# Substitutions in a minibinder against a putative pyridoxamine 5'-phosphate oxidase domain

A surface that mixes nonpolar side chains, charges and exposed backbone poses a chemical problem: a binder must cover the greasy parts without leaving polar groups stripped of water and unpaired. The site studied here, on a bacterial pyridoxamine 5'-phosphate oxidase putative domain-containing protein, presented such a mixture across strands, loops and helices.

Target sequence: MKKLTKEEMDNLLTTVGDGVLAVADNDIPYCIPFGFVYIKEKVYLSLFPMGRKWDILKRNNKVCFNVFSWNKDHSEWASVIVEGVLEQVKEIKEIEMVVKANMEKVGLDPANYLEKRMAYYQKSMNNPNAVKIFRIEAANVDGRKMPTVIGQ

Starting minibinder, 65 residues: GHVVDFGFEPWLSPESAEKAKKLVKEAETASDERKVEIAEQLREIMVKEKVHPSIIFDVLNQVLY

A model of the two together, with the target as the first chain:
Amino acid sequence: MKKLTKEEMDNLLTTVGDGVLAVADNDIPYCIPFGFVYIKEKVYLSLFPMGRKWDILKRNNKVCFNVFSWNKDHSEWASVIVEGVLEQVKEIKEIEMVVKANMEKVGLDPANYLEKRMAYYQKSMNNPNAVKIFRIEAANVDGRKMPTVIGQ
Amino acid sequence: GHVVDFGFEPWLSPESAEKAKKLVKEAETASDERKVEIAEQLREIMVKEKVHPSIIFDVLNQVLY
């Protein structure tokens, strides 16, 4: 087993678009799959303010996020664990950056969608019932890889 | 009102977005069993409108969990 370099972690987090978010309430863990984007060394999640995950996060914003991936021939896997806290993104320029990255992730041309989506966020910034963008403020990042083939 | 607002308008027709908003509103207070039924109805709407699978994944998990 080897630790991932910073460049290897950045590449994994840039290319893998889904992970598992762990939250906890009174030492009771709960895990949810989430799509994400990785920009300027930060993980960004979009959250709807509903459900068990939101009830927990309102009381405890400490999280652990795991991204896991196999390479194409299953000769190696990699895992990144990010531990930290969720903080809401409120800066309109940062929101725009995340919106663009999400559109690119799914192959949408920002020229066709960006204005409409930014209008939503601008209208909804102070609405407690709207979609919220969060980033993980990392306290710890641990990346590892392991081969499944002879010679590594 | 005070309904969770997904901002469906970029992805869905006006008629489908209205239906989806009503389903999300119901899901806010629904039992786990009813959330599954609502998620199945939301999925049907989004698949018919050819919403990208990653967006469908994100929306449905937010309703279910």
């Amino acid at each position: 087993m080897k630790k991932l370099t910073k460049e290897e972690m950045d590449n994994l987090l840039t290319t893998v678009g889904d992970g598992v978010l762990a939250v906890a309430d009174n030492d009771i863990p709960y895990c949810i799959p989430f799509g994400f984007v990785y920009i300027k060394e930060k993980v960004y999640l979009s959250l709807f303010p509903m459900g068990r995950k939101w009830d927990i996060l309102k009381r405890n914003n400490k999280v652990c996020f795991n991204v896991f991936s196999w390479n194409k021939d299953h000769s190696e896997w990699a895992s990144v664990i990010v531990e930290g806290v969720l903080e809401q993104v409120k800066e309109i320029k940062e929101i725009e950056m995340v919106v663009k990255a999400n559109m690119e992730k799914v192959g949408l041309d920002p020229a066709n969608y960006l204005e409409k989506r930014m209008a939503y966020y601008q209208k909804s910034m102070n609405n407690p019932n709207a979609v919220k963008i969060f980033r993980i403020e990392a306290a710890n990042v641990d990346g590892r890889k392991m081969p499944t083939v002879i010679g590594q | 009102g005070h309904v969770v607002d997904f901002g469906f308008e970029p992805w869905l027709s006006p008629e489908s977005a209205e239906k989806a908003k009503k389903l999300v509103k119901e899901a806010e207070t629904a039992s786990d069993e009813r959330k599954v039924e609502i998620a199945e109805q939301l999925r049907e709407i989004m698949v018919k409108e050819k919403v990208h699978p990653s967006i469908i994944f994100d929306v449905l998990n937010q309703v279910l969990y």

All structures and binding effects were computed rather than measured, and would require experimental confirmation. A script chose the substitutions, and each design was built on and compared with the best so far, called the template.

## V4A

Binder Val4, in the N-terminal loop, rested against target Pro49 and Met50. Under V4A, the interface was predicted to become stronger, and this design became the template. Ala4 only grazed target Asn129, and binder Trp11 left target Leu108, so the contacts did not explain the gain.

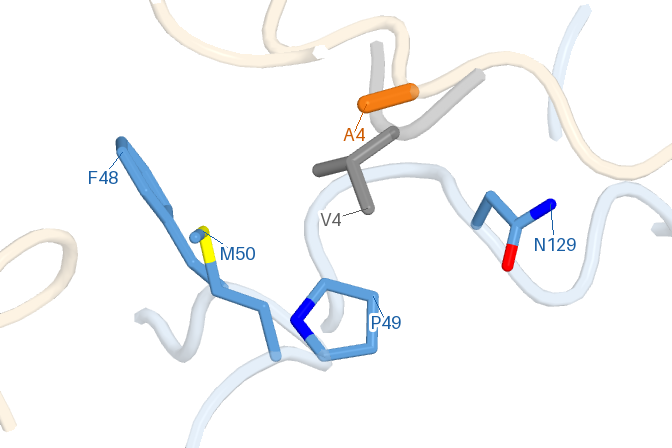
V4A near target Phe48, Pro49, Met50 and Asn129, with the old side chain gray, the new one orange and target residues blue. These views use one predicted model apiece and draw its polar contacts as dashes; a bond that most other predictions lack is treated as absent in the text.

## D5Q

D5Q was examined at a binder loop aspartate that touched target Tyr120 and made backbone hydrogen bonds to Tyr120 and Asn129. Predicted binding was essentially unaffected, and the template stood. Gln5 kept the packing but neither bond, suggesting that these bonds contributed little on balance.

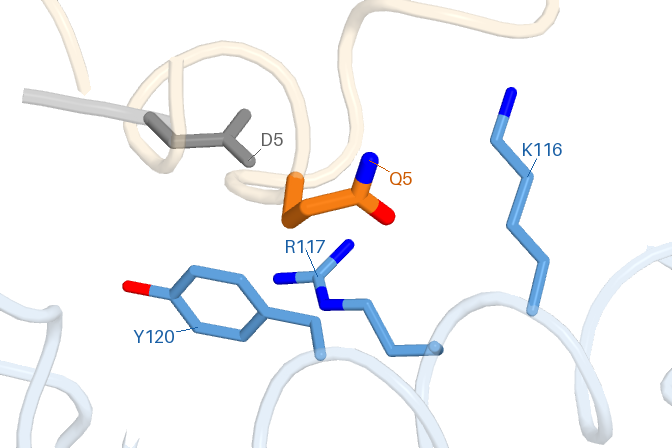
D5Q near target Lys116, Arg117 and Tyr120, with the old binder superposed on the new pose.

## E28K + H52F

Binder Glu28, in helix 1, grazed target Met50, while loop residue His52 lay against target Val106. The computed outcome of E28K + H52F was a loss of binding, and the pair was dropped. Lys28 packed against Met50 and hydrogen-bonded to target Asn129, and Phe52 still met Val106. These contacts offered no clear cause.

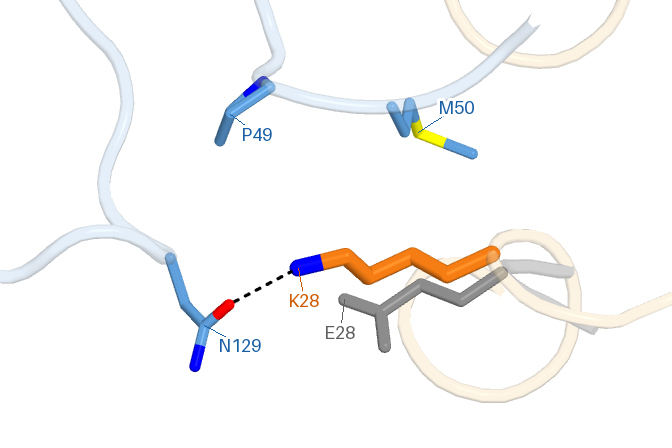
E28K beside target Pro49, Met50 and Asn129.

## V24T + E28D + F57L

Binder Val24 and Glu28 lightly touched target Met50, and Phe57, in helix 3, covered target Asp18, Pro33 and Phe34. Under V24T + E28D + F57L, the modelled interface became weaker, and the template was kept. Asp28 still brushed Met50, but Thr24 and Leu57 had no persistent partners. Lost aromatic packing was a plausible cause, though this design could not isolate it.

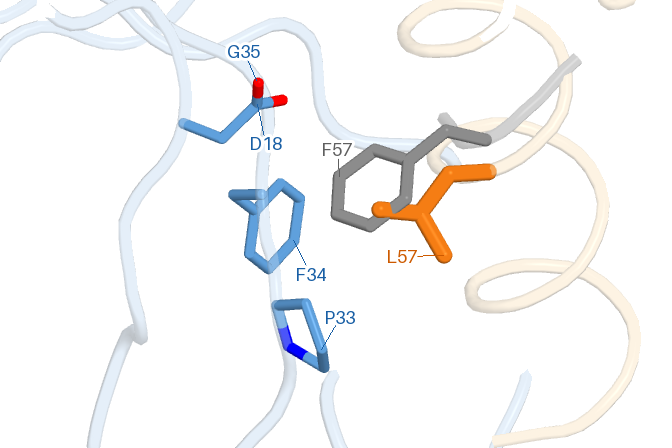
F57L beside target Asp18, Pro33, Phe34 and Gly35.

## F57L

Here F57L was examined alone, removing the binder ring from target Asp18, Pro33 and Phe34. Predicted binding was diminished, and Phe57 stayed. Leu57 again made no lasting contact, and binder Tyr65 lost target Pro33. Although hydrophobic, leucine probably lacked the reach and flat face needed to cover these strand residues.

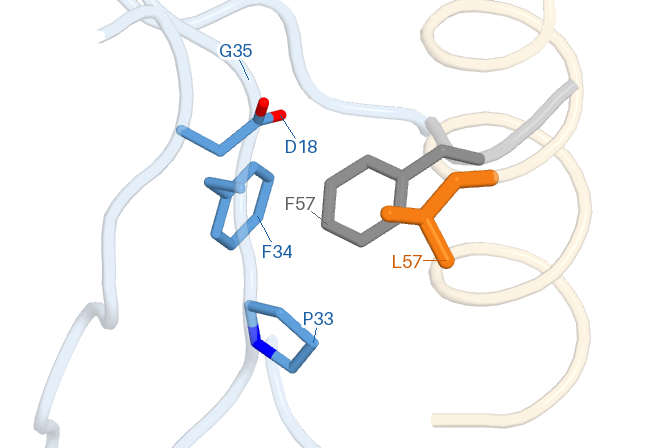
F57L with target Asp18, Pro33, Phe34 and Gly35.

## H52S + Q62N

Binder His52 touched target Val106. Gln62, in binder helix 3, packed against target Phe34, Leu47 and Phe48, hydrogen-bonding to the backbone of Ser46 and Phe48 and, through its own backbone, to Lys53. The predicted outcome of H52S + Q62N was no real change in binding, so the template remained. Both shorter residues preserved these contacts, suggesting that either amide could serve at position 62.

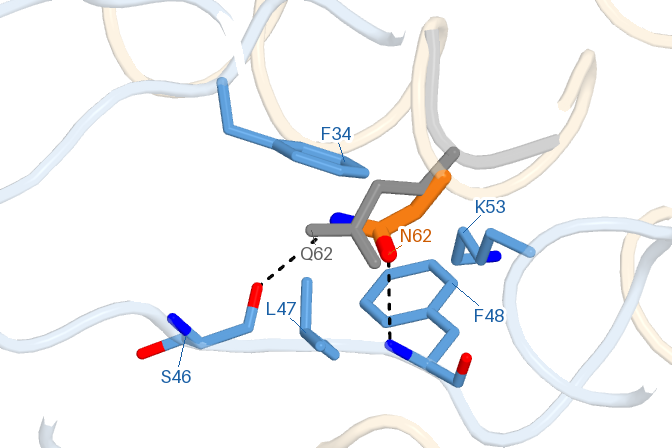
Q62N among target Phe34, Ser46, Leu47, Phe48 and Lys53.

## V63T

Binder Val63, in helix 3, made only glancing contact with target Met50. Under V63T, the interface was predicted to weaken, and valine was retained. Thr63 still skimmed Met50, while binder Tyr65 lost its packing against target Tyr30. Threonine resembles valine in shape, so its hydroxyl may have been unwelcome in nonpolar surroundings.

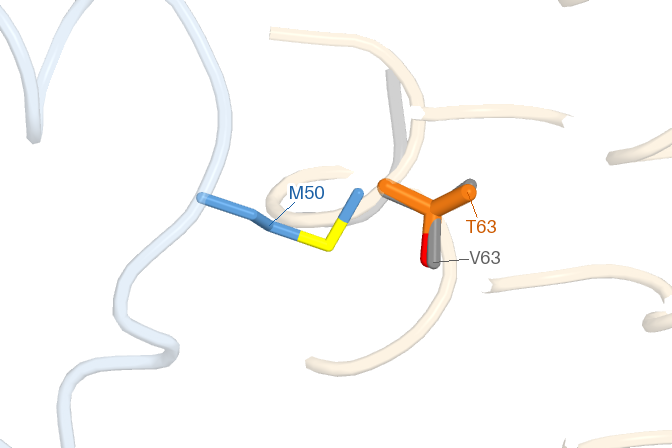
V63T near target Met50.

## H52G + Y65Q

H52G + Y65Q was examined next. Binder His52 met target Val106, while the terminal Tyr65 lay across target Tyr30, Ile32 and Pro33, its backbone hydrogen-bonding to Tyr30, Arg52 and Lys53. Computed binding was greatly diminished, and the design was discarded. Gly52 lost Val106, and Gln65 lost the Tyr30 and Pro33 packing and the Lys53 bond. Removing the ring probably mattered, although glycine may have contributed.

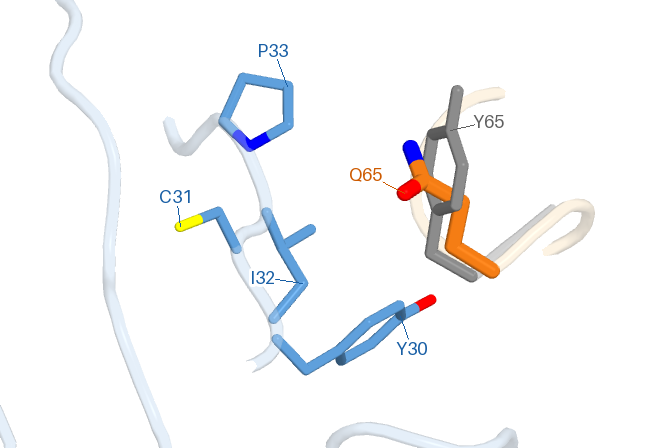
Y65Q beside target Tyr30, Cys31, Ile32 and Pro33.

## V3A

Binder Val3 sat at the fringe of target Asn127 and Asn129. The outcome of V3A was no real change in predicted binding, and it was not adopted. Ala3 formed a backbone hydrogen bond to Asn127, and the valine side chain appeared dispensable.

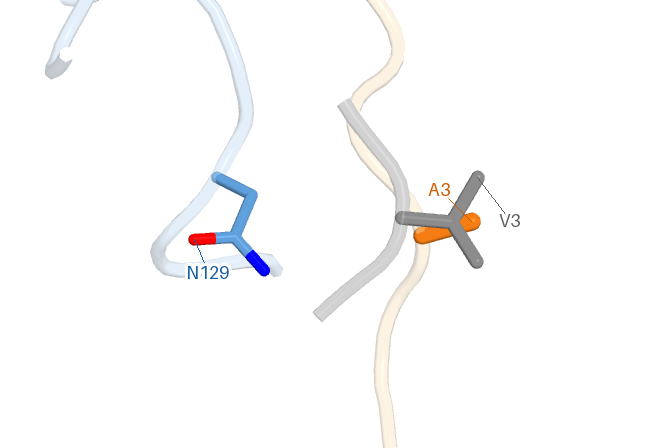
V3A near target Asn129.

## E28M + Q62N

Binder Glu28 grazed target Met50, and Gln62 engaged target Phe34, Ser46 through Phe48, and Lys53. Under E28M + Q62N, the modelled interface became stronger, and both entered the template. Met28 packed against target Met50 and Asn129, Asn62 preserved the glutamine's contacts, and binder Asn61 gained target Phe34 and a hydrogen bond to the Pro33 backbone. An uncharged, flexible neighbour plausibly suited Met50, but neither substitution was tested alone.

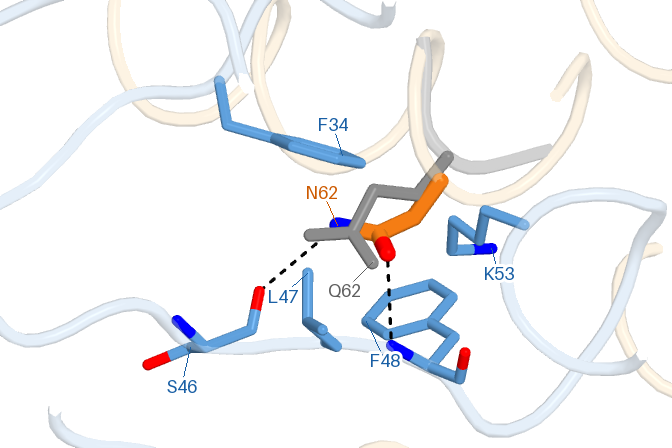
Q62N with target Phe34, Ser46, Leu47, Phe48 and Lys53.

## P10H + D58Y

P10H + D58Y was examined where binder Pro10 touched target Tyr113 and binder Asp58 hydrogen-bonded to the backbone of target Gly35. Predicted binding was diminished, leaving the template unchanged. His10 engaged target Lys116 and Arg117 instead of Tyr113, and Tyr58 exchanged its hydrogen bond for packing against target Ser46. Either trade could have been costly.

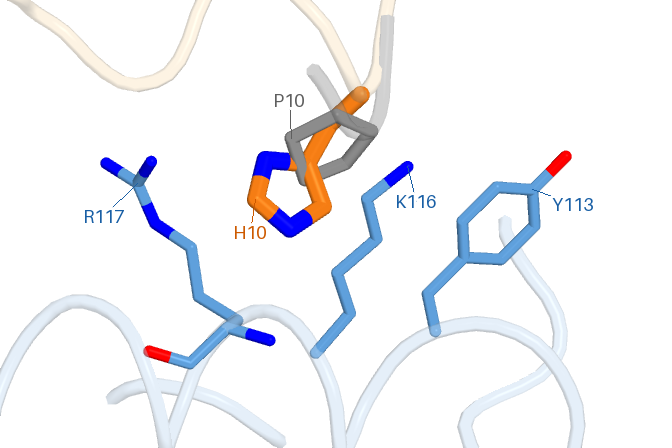
P10H beside target Tyr113, Lys116 and Arg117.

## N62L + Y65Q

Binder Asn62 hydrogen-bonded to the backbone of target Ser46 and Phe48, while Tyr65 rested on target Tyr30 and Ile32. The predicted outcome of N62L + Y65Q was a large loss of binding, and neither was kept. The binder could not be placed reliably, so its new contacts were unknown. Losing both a hydrogen-bonding amide and an aromatic ring may have removed too much anchorage.

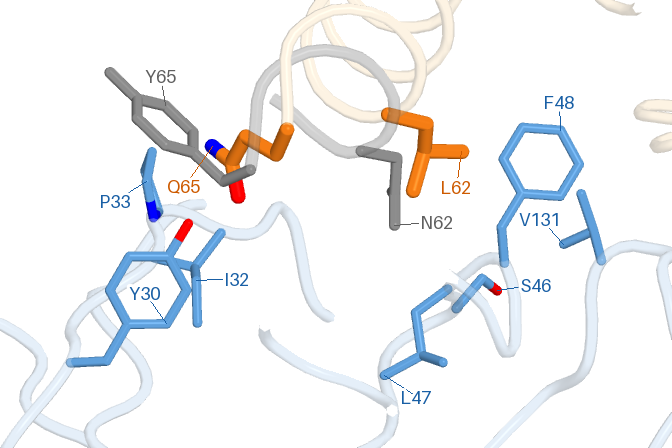
N62L + Y65Q with target Tyr30, Ile32, Pro33, Ser46, Leu47, Phe48 and Val131.

## P10Y

Binder loop residue Pro10 lay against target Tyr113. Under P10Y, the interface was predicted to strengthen, giving a new template. Tyr10 packed along target Tyr113, Lys116 and Arg117 and hydrogen-bonded to the backbone of Tyr113 and Arg117. Its long, hydroxyl-tipped ring probably spanned this helix better, retaining the Tyr113 contact that histidine had lost.

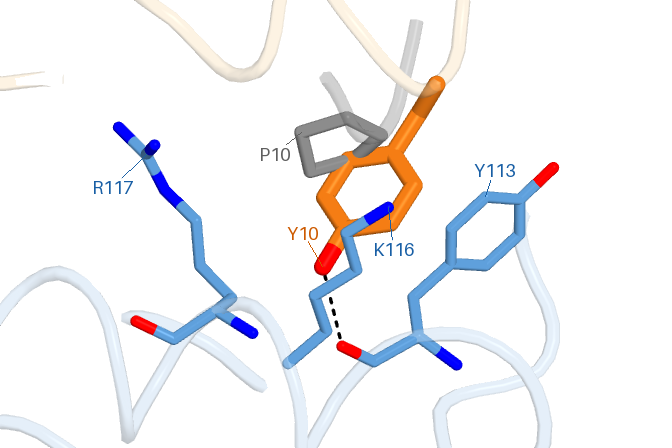
P10Y beside target Tyr113, Lys116 and Arg117.

## F6M + S54W

Here F6M + S54W was examined. Binder Phe6 packed against target Ser46 and Phe48, and Ser54 brushed target Lys105 and Val106. Modelled binding was diminished, and the template stood. Met6 touched target Phe48, Pro49, Ala130 and Val131, and Trp54 settled against Lys105 and Val106. The broader contact may not have compensated for losing the Phe6 ring, though tryptophan could also have been responsible.

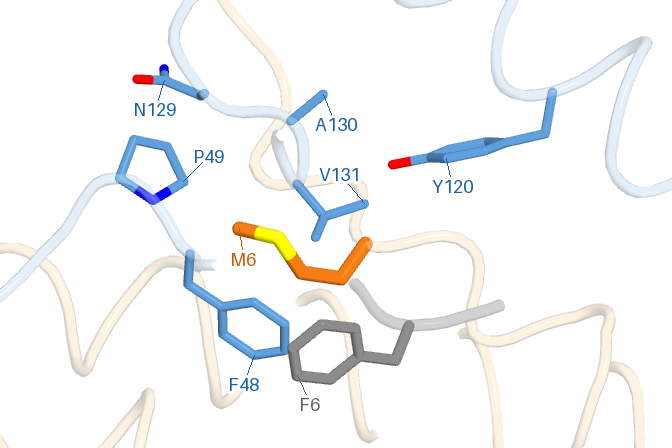
F6M near target Phe48, Pro49, Ala130 and Val131, with the old binder superposed on the new pose.

## E18K

Binder Glu18, in helix 1, had no regular target partner. The computed outcome of E18K was no real change in binding, and glutamate stayed. Lys18 was equally unengaged, so the charge reversal was probably too remote to matter.

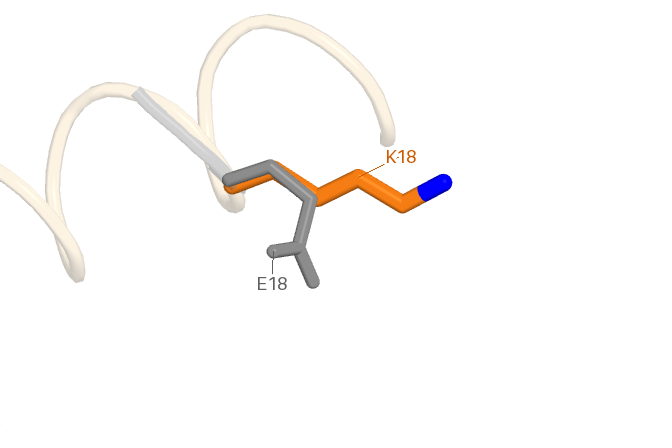
E18K, with no target residue near enough to be drawn.

## S13K + K19R + V59T

Binder Ser13 and Lys19 made no sustained target contact, whereas Val59, in helix 3, touched target Phe48. Under S13K + K19R + V59T, the predicted interface became weaker, and the design was set aside. Thr59 kept Phe48, and Lys13 and Arg19 remained unengaged. Hydrogen bonds at the binder's N-terminus rearranged, but no clear cause emerged.

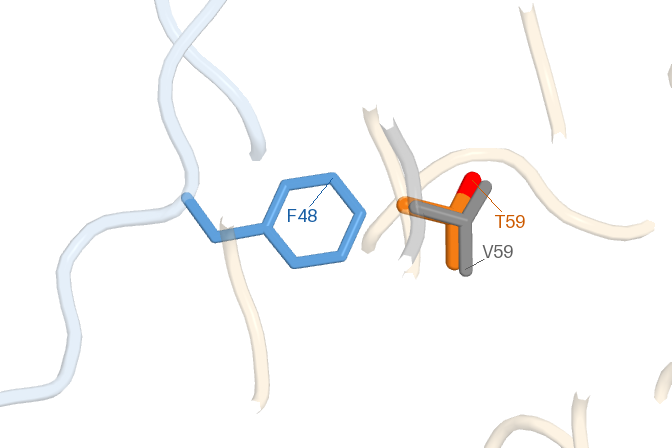
V59T beside target Phe48.

## E15K + A17I + V59T

E15K + A17I + V59T was then examined. Binder Glu15 and Ala17, in helix 1, lay off the interface, and Val59 met target Phe48. Predicted binding was enhanced, and all three joined the template. Thr59 retained Phe48, while Lys15 and Ile17 found no target partner, leaving the gain unexplained by contacts. Because V59T had also accompanied a loss, its companions probably made the difference, perhaps through the binder's own fold.

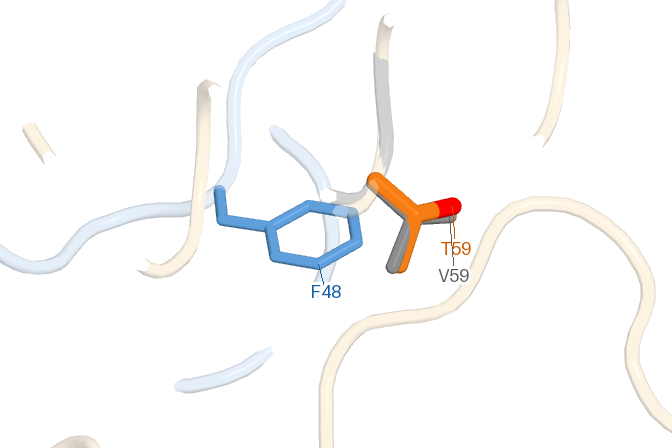
V59T with target Phe48.

## D5R + F6L + A27V

Binder Asp5 now formed a salt bridge with target Arg117, Phe6 touched target Ser46, Phe48 and Val131, and Ala27 grazed target Met50. The outcome of D5R + F6L + A27V was a large predicted loss of binding, and the template was kept. Arg5 reached target Phe48 and Asn129 but forfeited the salt bridge, Leu6 retained only Phe48, and Val27 packed against Met50. Charge reversal near Arg117 and reduced packing at position 6 were both plausible causes.

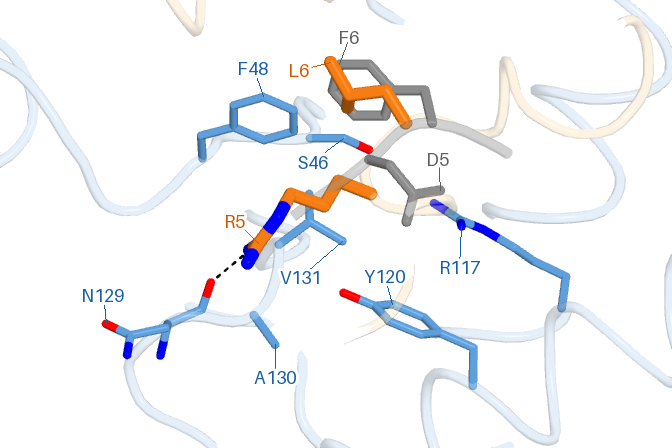
D5R + F6L near target Ser46, Phe48, Arg117, Asn129 and Val131.

## F6Y + K35L + Y65W

Binder Phe6 met target Ser46, Phe48 and Val131, binder Lys35 skimmed target Gly51, and Tyr65 covered target Tyr30 and Ile32. Under F6Y + K35L + Y65W, the modelled interface became much weaker, and none was adopted. The binder shifted: Tyr6 kept only Phe48, Leu35 disengaged, and binder Ala4 lost target Phe48 and Asn129. Trp65 preserved the tyrosine's contacts, so the added hydroxyl at position 6 may have displaced the loop, although this was not isolated.

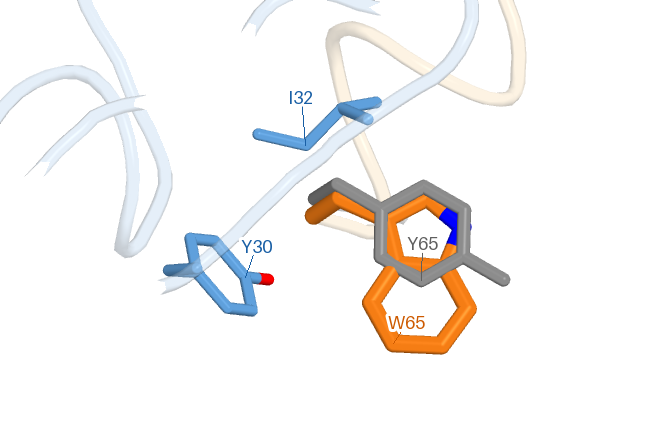
Y65W beside target Tyr30 and Ile32.

## V4A + P10Y + E15K + A17I + E28M + V59T + Q62N

The best design overall carried these substitutions. Its interface was modelled with confidence, and it was predicted to bind far better than the starting minibinder.

Final sequence: GHVADFGFEYWLSPKSIEKAKKLVKEAMTASDERKVEIAEQLREIMVKEKVHPSIIFDTLNNVLY

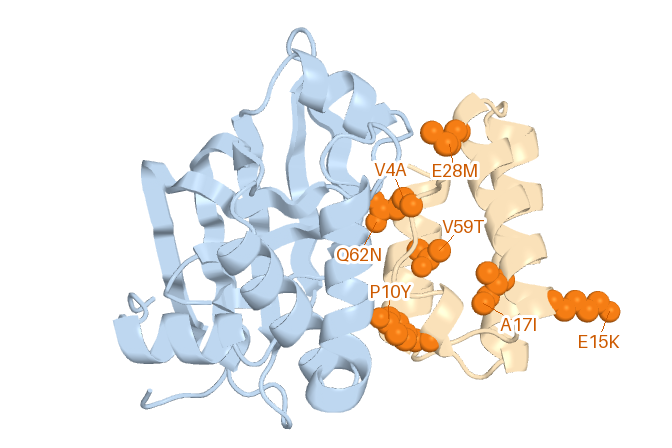
The final complex, with the target pale blue, the binder pale orange and side chains differing from the start as orange spheres.

The predictions favored an interface carried by the binder's helix 3 and its two ends. Phe57 and Tyr65 supplied aromatic faces for the target's strand residues, while an amide at position 62 paired with exposed backbone around target Phe48. In the binder's N-terminal loop, the preferred residues were a small Ala4 and a Tyr10 reaching along the target helix. Evidence from combined substitutions also supported, less firmly, Phe6 against target Phe48, Met28 beside target Met50, and Asp58 bonded to target Gly35.

The predictions disfavored leucine at binder position 57 and threonine at 63 and, within combinations, glutamine at 65, leucine at 62, arginine at 5 and every replacement tried for Phe6. Added contacts alone were an unreliable guide: the favored designs kept the aromatic anchors and the amide's backbone pairing while adjusting the residues around them.